Changing a nanobody against a PAS domain protein

The target was a PAS domain-containing protein from Neorhizobium alkalisoli, possibly just one domain of it.

Target sequence: MGIQAIFQPDLSQLGMYAFDVCANKLIGDSAFANIHGLPVDKAANGLSIEFIINRIVDGDRERTAKEVHTAILTGAFIQSQFRVKTESGELKHVGWFGRCLHDADGMPTQFTGGVFDQSKGFVGRH

Starting nanobody: EVQLVESGGGLVQAGGSLRLSCVASGITLEDSLLAWYRQPPGNERDWVATILLSRTNYADSVKGRFTVSRDNAKNTLYLQMNSLEPEDTATYYCWDLKNAIWGQGTLVTVSS

The site combined a helical face of the target, including Ile49, Glu50, Ile53, Ala65, Lys66, His69 and Leu73, with the stretch from Phe19 to Asn24 and a loop bearing Asp103, Met107 and Pro108. The nanobody met it with its three binding loops, CDR1 to CDR3, and part of its framework. Numbering is sequential along each chain and follows no antibody scheme.

All structures and outcomes here were computed, with no binding experiments behind them. Each step changed the best design so far, called the parent.

The first step was Leu33Tyr in CDR1, where leucine only grazed the target's Phe19 and Val21. Following this change, the nanobody was predicted to bind far more tightly, and it became the parent. Tyr33 packed against the target's Val21 and Ile49, hydrogen-bonded to the Val21 backbone and used its own backbone to bond with His69. The longer, hydroxyl-tipped ring probably filled space that leucine left open, outweighing lost contacts from binder Tyr37 and Leu53 to target Glu50 and Pro108.

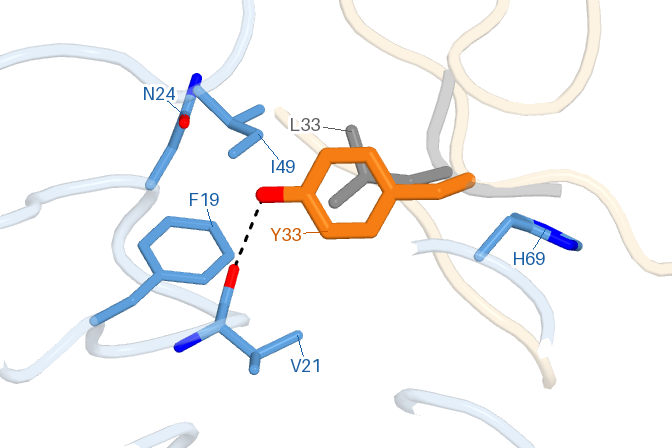
Leu33Tyr, with the old side chain gray, the new one orange, and target Phe19, Val21, Asn24, Ile49 and His69 blue. Only one of the repeated predictions is pictured each time, with dashes for its possible hydrogen bonds; some don't hold up in repeat predictions, and the text doesn't count them.

Leu97Ser replaced a CDR3 leucine that rested on the target's Ile53, Ala65 and His69. For this variant, modelled association was disfavored relative to the parent. Serine merely brushed the target's Ile49, Ile53 and Ala65. Hydrogen bonds appeared elsewhere, but apparently could not repay the loss of nonpolar packing.

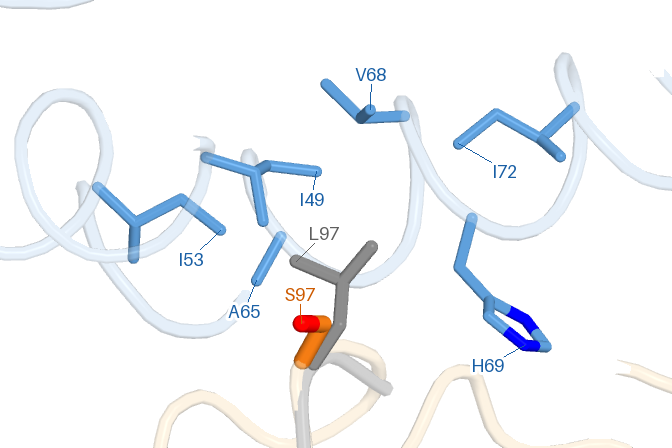
Leu97Ser beside target Ile49, Ile53, Ala65 and His69.

Next came Tyr33Phe, Leu53Val and Arg55Val together. Tyr33 bonded to the target's Val21 backbone, while in CDR2, Leu53 touched target Leu73 and Met107, and Arg55 formed a salt bridge with target Asp103. The predicted outcome was a large loss of affinity. The variant could not be placed reliably on the target. Removing the hydroxyl and the positive charge may both have hurt, but the three effects could not be separated.

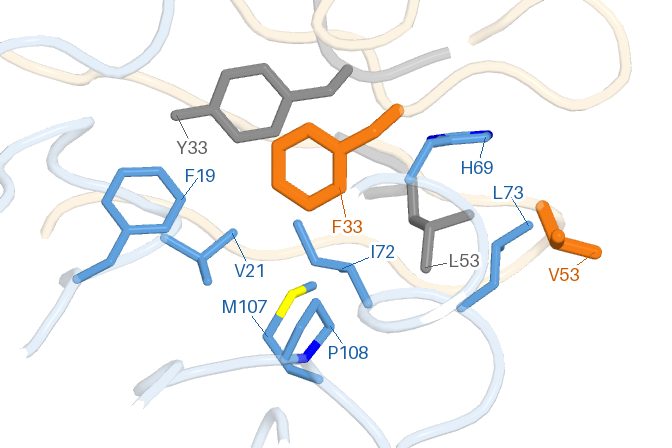
Tyr33Phe and Leu53Val with target Val21, His69, Leu73 and Met107.

Leu53Phe enlarged the side chain lying against the target's Leu73 and Met107. With this change, the nanobody was expected to bind less strongly. Phenylalanine kept the contact with Leu73 but lost Met107, suggesting that the rigid ring fitted this spot less well.

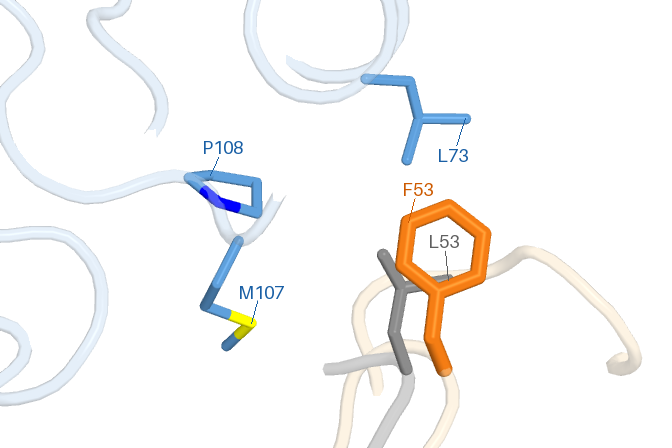
Leu53Phe near target Leu73, Met107 and Pro108.

Leu52Gln altered the neighboring CDR2 leucine, which sat against the target's Pro108. Upon this change, the complex was predicted to form far less readily. Glutamine made only glancing contacts, and binder Tyr33 lost its hold on target Ile49 and His69. A polar amide was probably a poor match for these greasy surroundings.

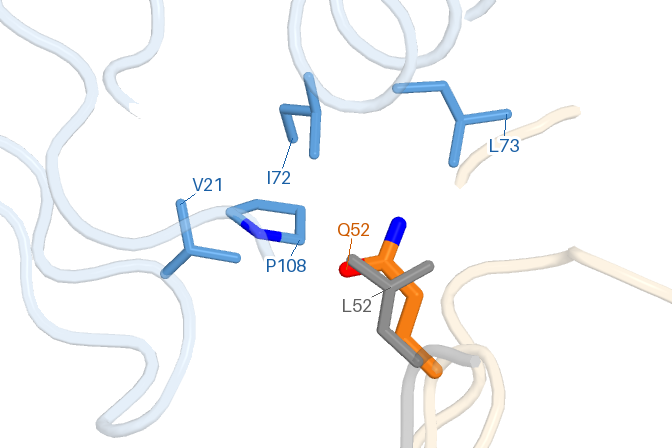
Leu52Gln among target Val21, Ile72, Leu73 and Pro108.

Another step combined Leu53Lys, Leu97Phe and Ala100Trp. Leu53 touched the target's Leu73 and Met107, Leu97 its Ile53, Ala65 and His69, and Ala100 its Arg61. The variant was predicted to bind about as tightly as the parent, which was kept. Lys53 still reached target Met107, and both new rings spread over the helical face, but binder Asp31, Tyr33 and Trp95 each lost some packing. Gains and losses may have cancelled, so wider coverage brought no evident benefit.

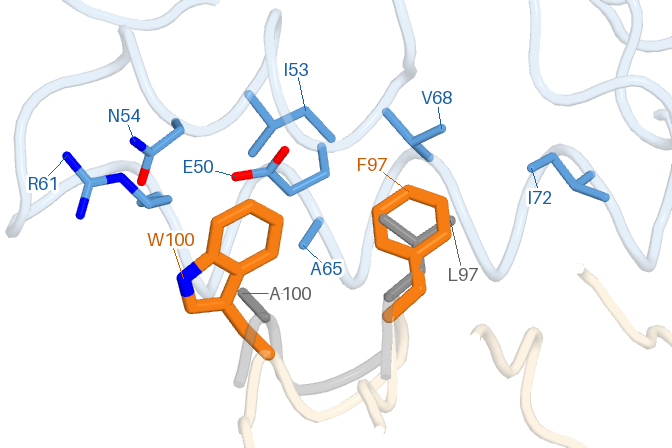
Leu97Phe and Ala100Trp with target Glu50, Ile53, Arg61, Ala65 and Val68.

Leu52Thr put a shorter residue where leucine met the target's Pro108. Computed association was strongly disfavored relative to the parent, and no dependable binding arrangement emerged. Together with the glutamine result, this suggested that position 52 needed leucine's nonpolar bulk.

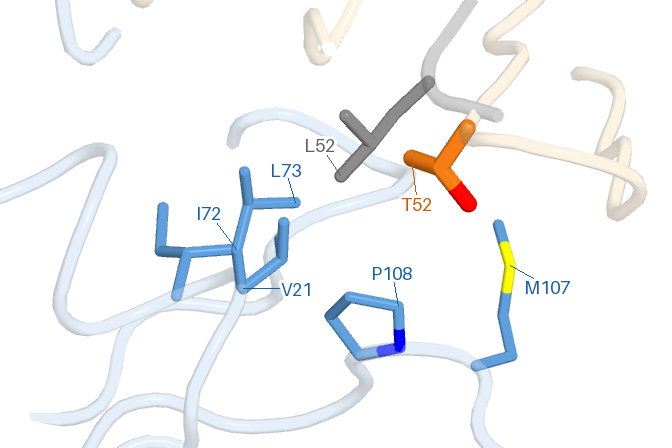
Leu52Thr with target Val21, Ile72, Leu73, Met107 and Pro108.

Arg55Leu, Asn57Val and Trp95Lys were made together. Arg55 paired with the target's Asp103, Asn57 lay against its Cys22 and Ala23, and Trp95 in CDR3 covered its Ile49, Glu50 and Ile53. The prediction was a steep loss of affinity, with the nanobody's placement left uncertain. Losing a salt bridge and swapping a broad ring for a charge beside two isoleucines were both plausible causes, though neither was tested alone.

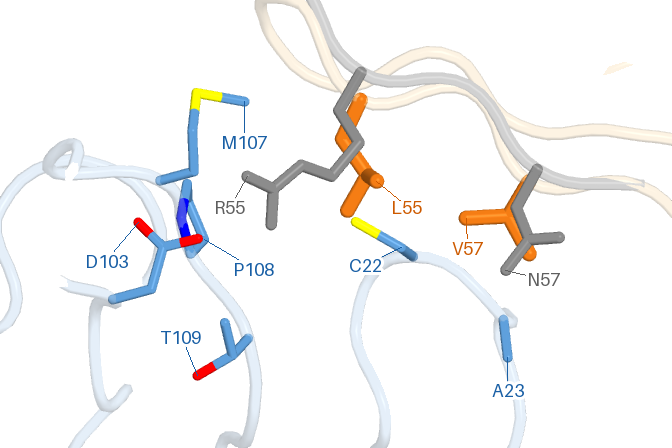
Arg55Leu and Asn57Val, laid onto the parent's pose, near target Cys22, Ala23, Asp103 and Met107.

Tyr33Ile replaced the ring that contacted the target's Val21 and Ile49. So changed, the nanobody was expected to bind much less strongly. Isoleucine leaned on target Ile72 instead, and the hydrogen bonds to Val21 and His69 disappeared. Like the original leucine, it seemed to lack the reach and polar tip that suited this position.

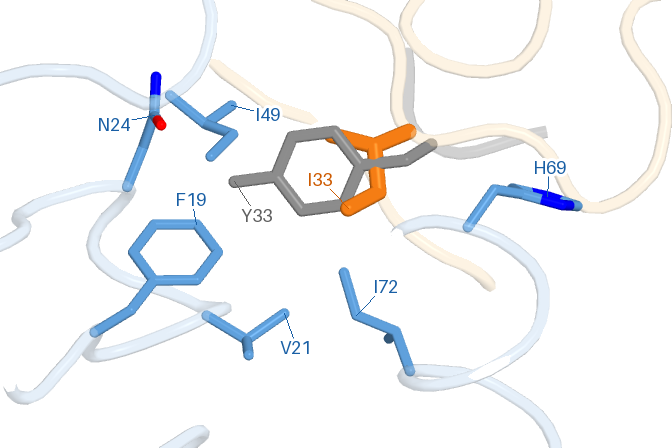
Tyr33Ile among target Phe19, Val21, Ile49, His69 and Ile72.

Asp31Ala, Ser32Pro and Leu53Phe followed. In CDR1, Asp31 touched the target's Leu73 and made a backbone hydrogen bond to its His69, which Ser32 skimmed. Leu53 lay on target Leu73 and Met107. The modelled complex formed much less readily. Pro32 packed against target His69 and Phe53 added Pro108, but binder residues 31 and 33 both lost their backbone bonds to His69. Proline may have distorted CDR1, although the other changes could share the blame.

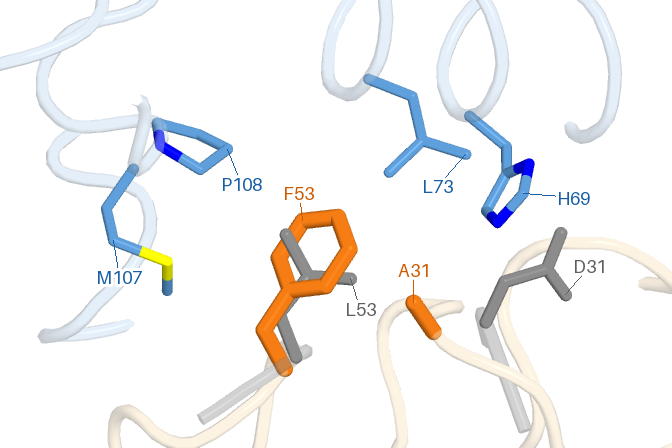
Leu53Phe and Asp31Ala with target His69, Leu73, Met107 and Pro108.

The next set was Thr50Val, Leu53Ile and Trp95Asn. Thr50 in CDR2 scarcely reached the target's Cys22 and Asn24, Leu53 met its Leu73 and Met107, and Trp95 covered its Ile49, Glu50 and Ile53. Following these changes, predicted binding was far weaker, and there was no trustworthy structure to inspect. Both sets that removed Trp95 had fared badly, which hinted at its importance without isolating it.

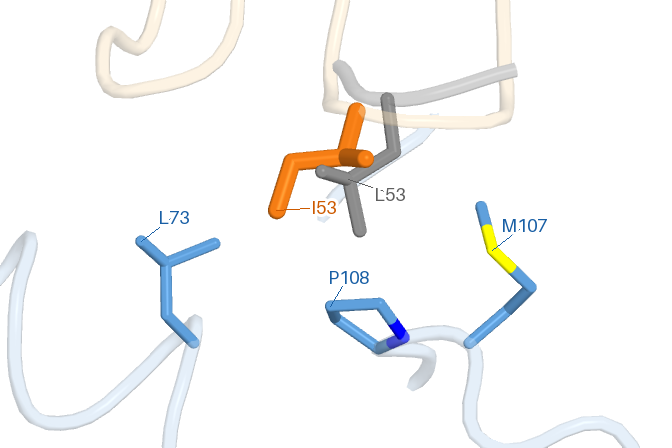
Leu53Ile, laid onto the parent's pose, beside target Leu73, Met107 and Pro108.

Leu53Gln placed an amide where leucine touched the target's Leu73 and Met107. For this variant, predicted association was less favorable than for the parent. Glutamine hardly engaged either residue or nearby Pro108, probably because that nonpolar patch offered little to a polar group.

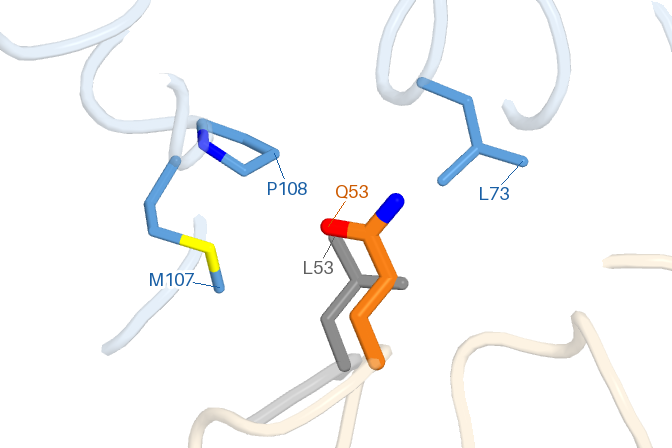
Leu53Gln facing target Leu73, Met107 and Pro108.

Asn99Tyr changed a CDR3 residue that, in the parent, made only slight contact with the target's Lys66. The predicted outcome was a gain of affinity, and this design became the parent, carrying Tyr33 and Tyr99. The new tyrosine packed against target Lys66. Lysine has a long hydrocarbon stem beneath its charge, which likely gave the ring a surface to rest on.

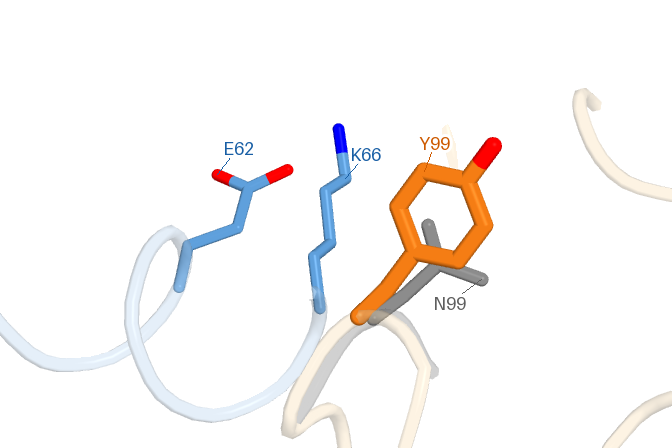
Asn99Tyr beside target Glu62 and Lys66.

Leu53Phe was then tried in the new parent, where leucine rested on the target's Met107. With this change, the nanobody was expected to bind far less strongly. The ring settled on target Leu73 instead, while framework residues Tyr37 and Trp47 lost contacts with target Asn24 and Ala23. Accommodating the ring may have shifted the nanobody enough to disturb other parts of the interface.

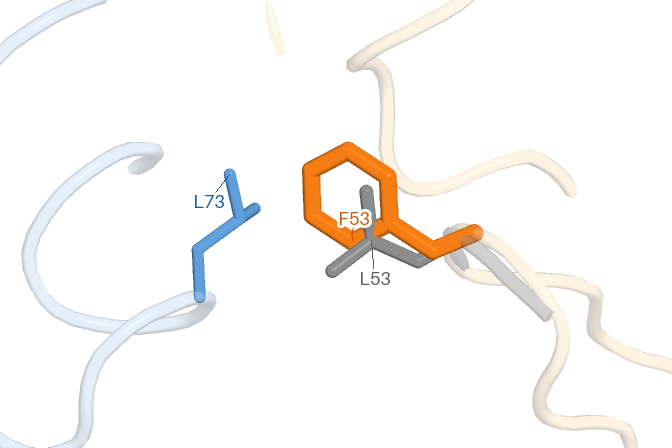
Leu53Phe near target Leu73, with the parent laid onto the variant's pose.

Leu97Ile moved a branch in the side chain touching the target's Ile53, Ala65 and His69. Upon this change, the computed complex formed far less readily. Of those partners only His69 remained, and binder Asn57 slipped from target Ala23. The two side chains have identical atoms, so shape apparently mattered here as well as greasiness.

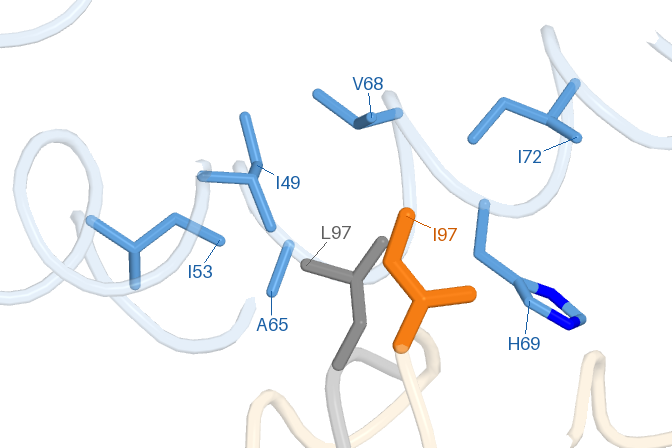
Leu97Ile among target Ile49, Ile53, Ala65 and His69.

Tyr33Gly removed a side chain that now lay against the target's Phe19, Val21 and Ile49. The resulting nanobody was predicted to bind much less tightly. Glycine preserved the backbone bond to target His69, but the ring's packing and the bond to Val21 were gone. Tyrosine's value therefore seemed to lie mainly in its side chain.

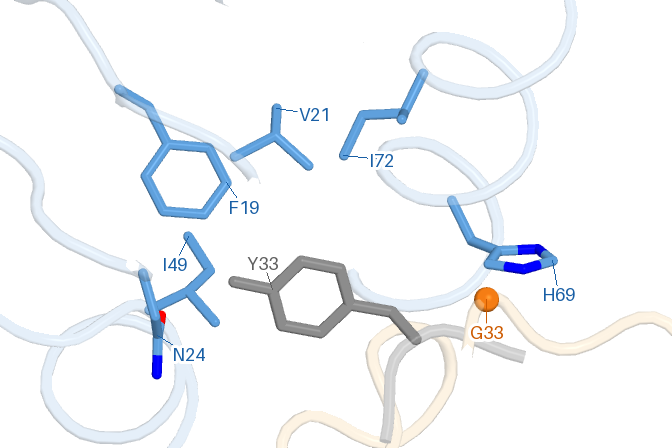
Tyr33Gly with target Phe19, Val21, Ile49 and His69.

Asp31Asn, Tyr58His and Lys98Glu arrived together. Asp31 contacted the target's His69 and Leu73, Tyr58 in CDR2 had no consistent partner, and Lys98 in CDR3 leaned on target His69. Modelled association was favored over the parent, and all three changes were carried forward. Asn31 kept the backbone bond to target His69 but left Leu73, Glu98 still touched His69, and His58 found no steady contact. Binder Tyr33 lost its own bond to His69. These contacts did not explain the gain. A negative charge near the target's Lys66 might have helped, but no change was tested alone.

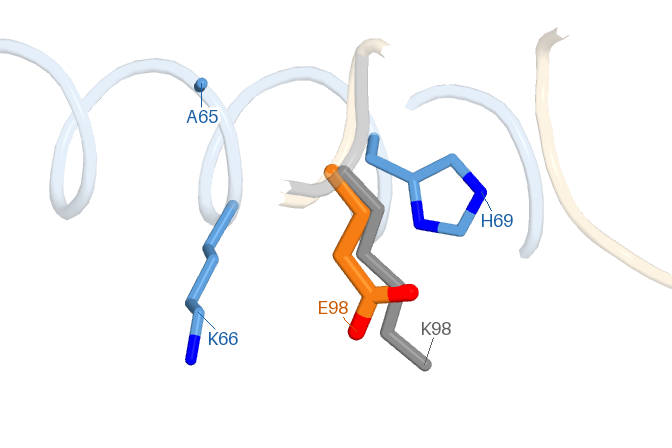
Lys98Glu near target Ala65, Lys66 and His69.

Tyr33Glu put an acid in place of the ring that packed against the target's Phe19, Val21 and Ile49. The prediction was a large loss of affinity. Glutamate only skirted those residues, and binder Asn31 lost its bond to target His69. A charged group was probably costly to bury in this largely nonpolar spot.

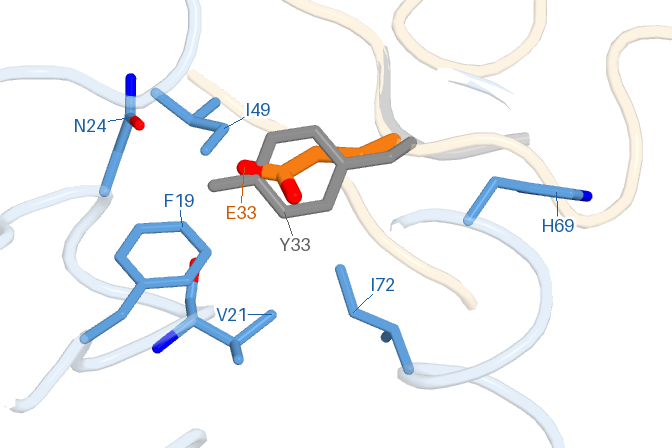
Tyr33Glu among target Phe19, Val21, Asn24, Ile49 and Ile72.

The best design overall carried Asp31Asn, Leu33Tyr, Tyr58His, Lys98Glu and Asn99Tyr. It was predicted to bind far better than the starting nanobody, and its interface was modelled with confidence.

Final sequence: EVQLVESGGGLVQAGGSLRLSCVASGITLENSYLAWYRQPPGNERDWVATILLSRTNHADSVKGRFTVSRDNAKNTLYLQMNSLEPEDTATYYCWDLEYAIWGQGTLVTVSS

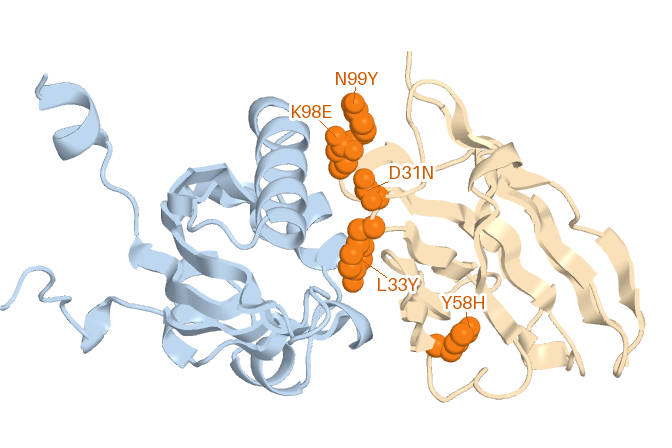
The whole final complex, with the target pale blue, the nanobody pale orange and side chains that differ from the start as orange spheres.

For this target, the predictions most clearly favored tyrosine at binder position 33, with its ring against the target's Phe19, Val21 and Ile49 and a hydrogen bond to the Val21 backbone. They also favored three binder leucines: Leu52 on the target's Pro108, Leu53 on its Met107, and Leu97 on its Ile53, Ala65 and His69. Tyrosine at 99 added useful packing against target Lys66.

The evidence was less direct for keeping binder Arg55 paired with target Asp103 and binder Trp95 over the helical face, since both were changed only in groups. Likewise, the binder's Asn31, His58 and Glu98 were favored only as a set.

The predictions argued against aliphatic, tiny or acidic residues at binder position 33, glutamine or threonine at 52, phenylalanine or glutamine at 53, and serine or even isoleucine at 97. Overall, they favored side chains shaped to fit each nonpolar patch while leaving neighboring contacts in place, and extra bulk alone was no assurance of a gain.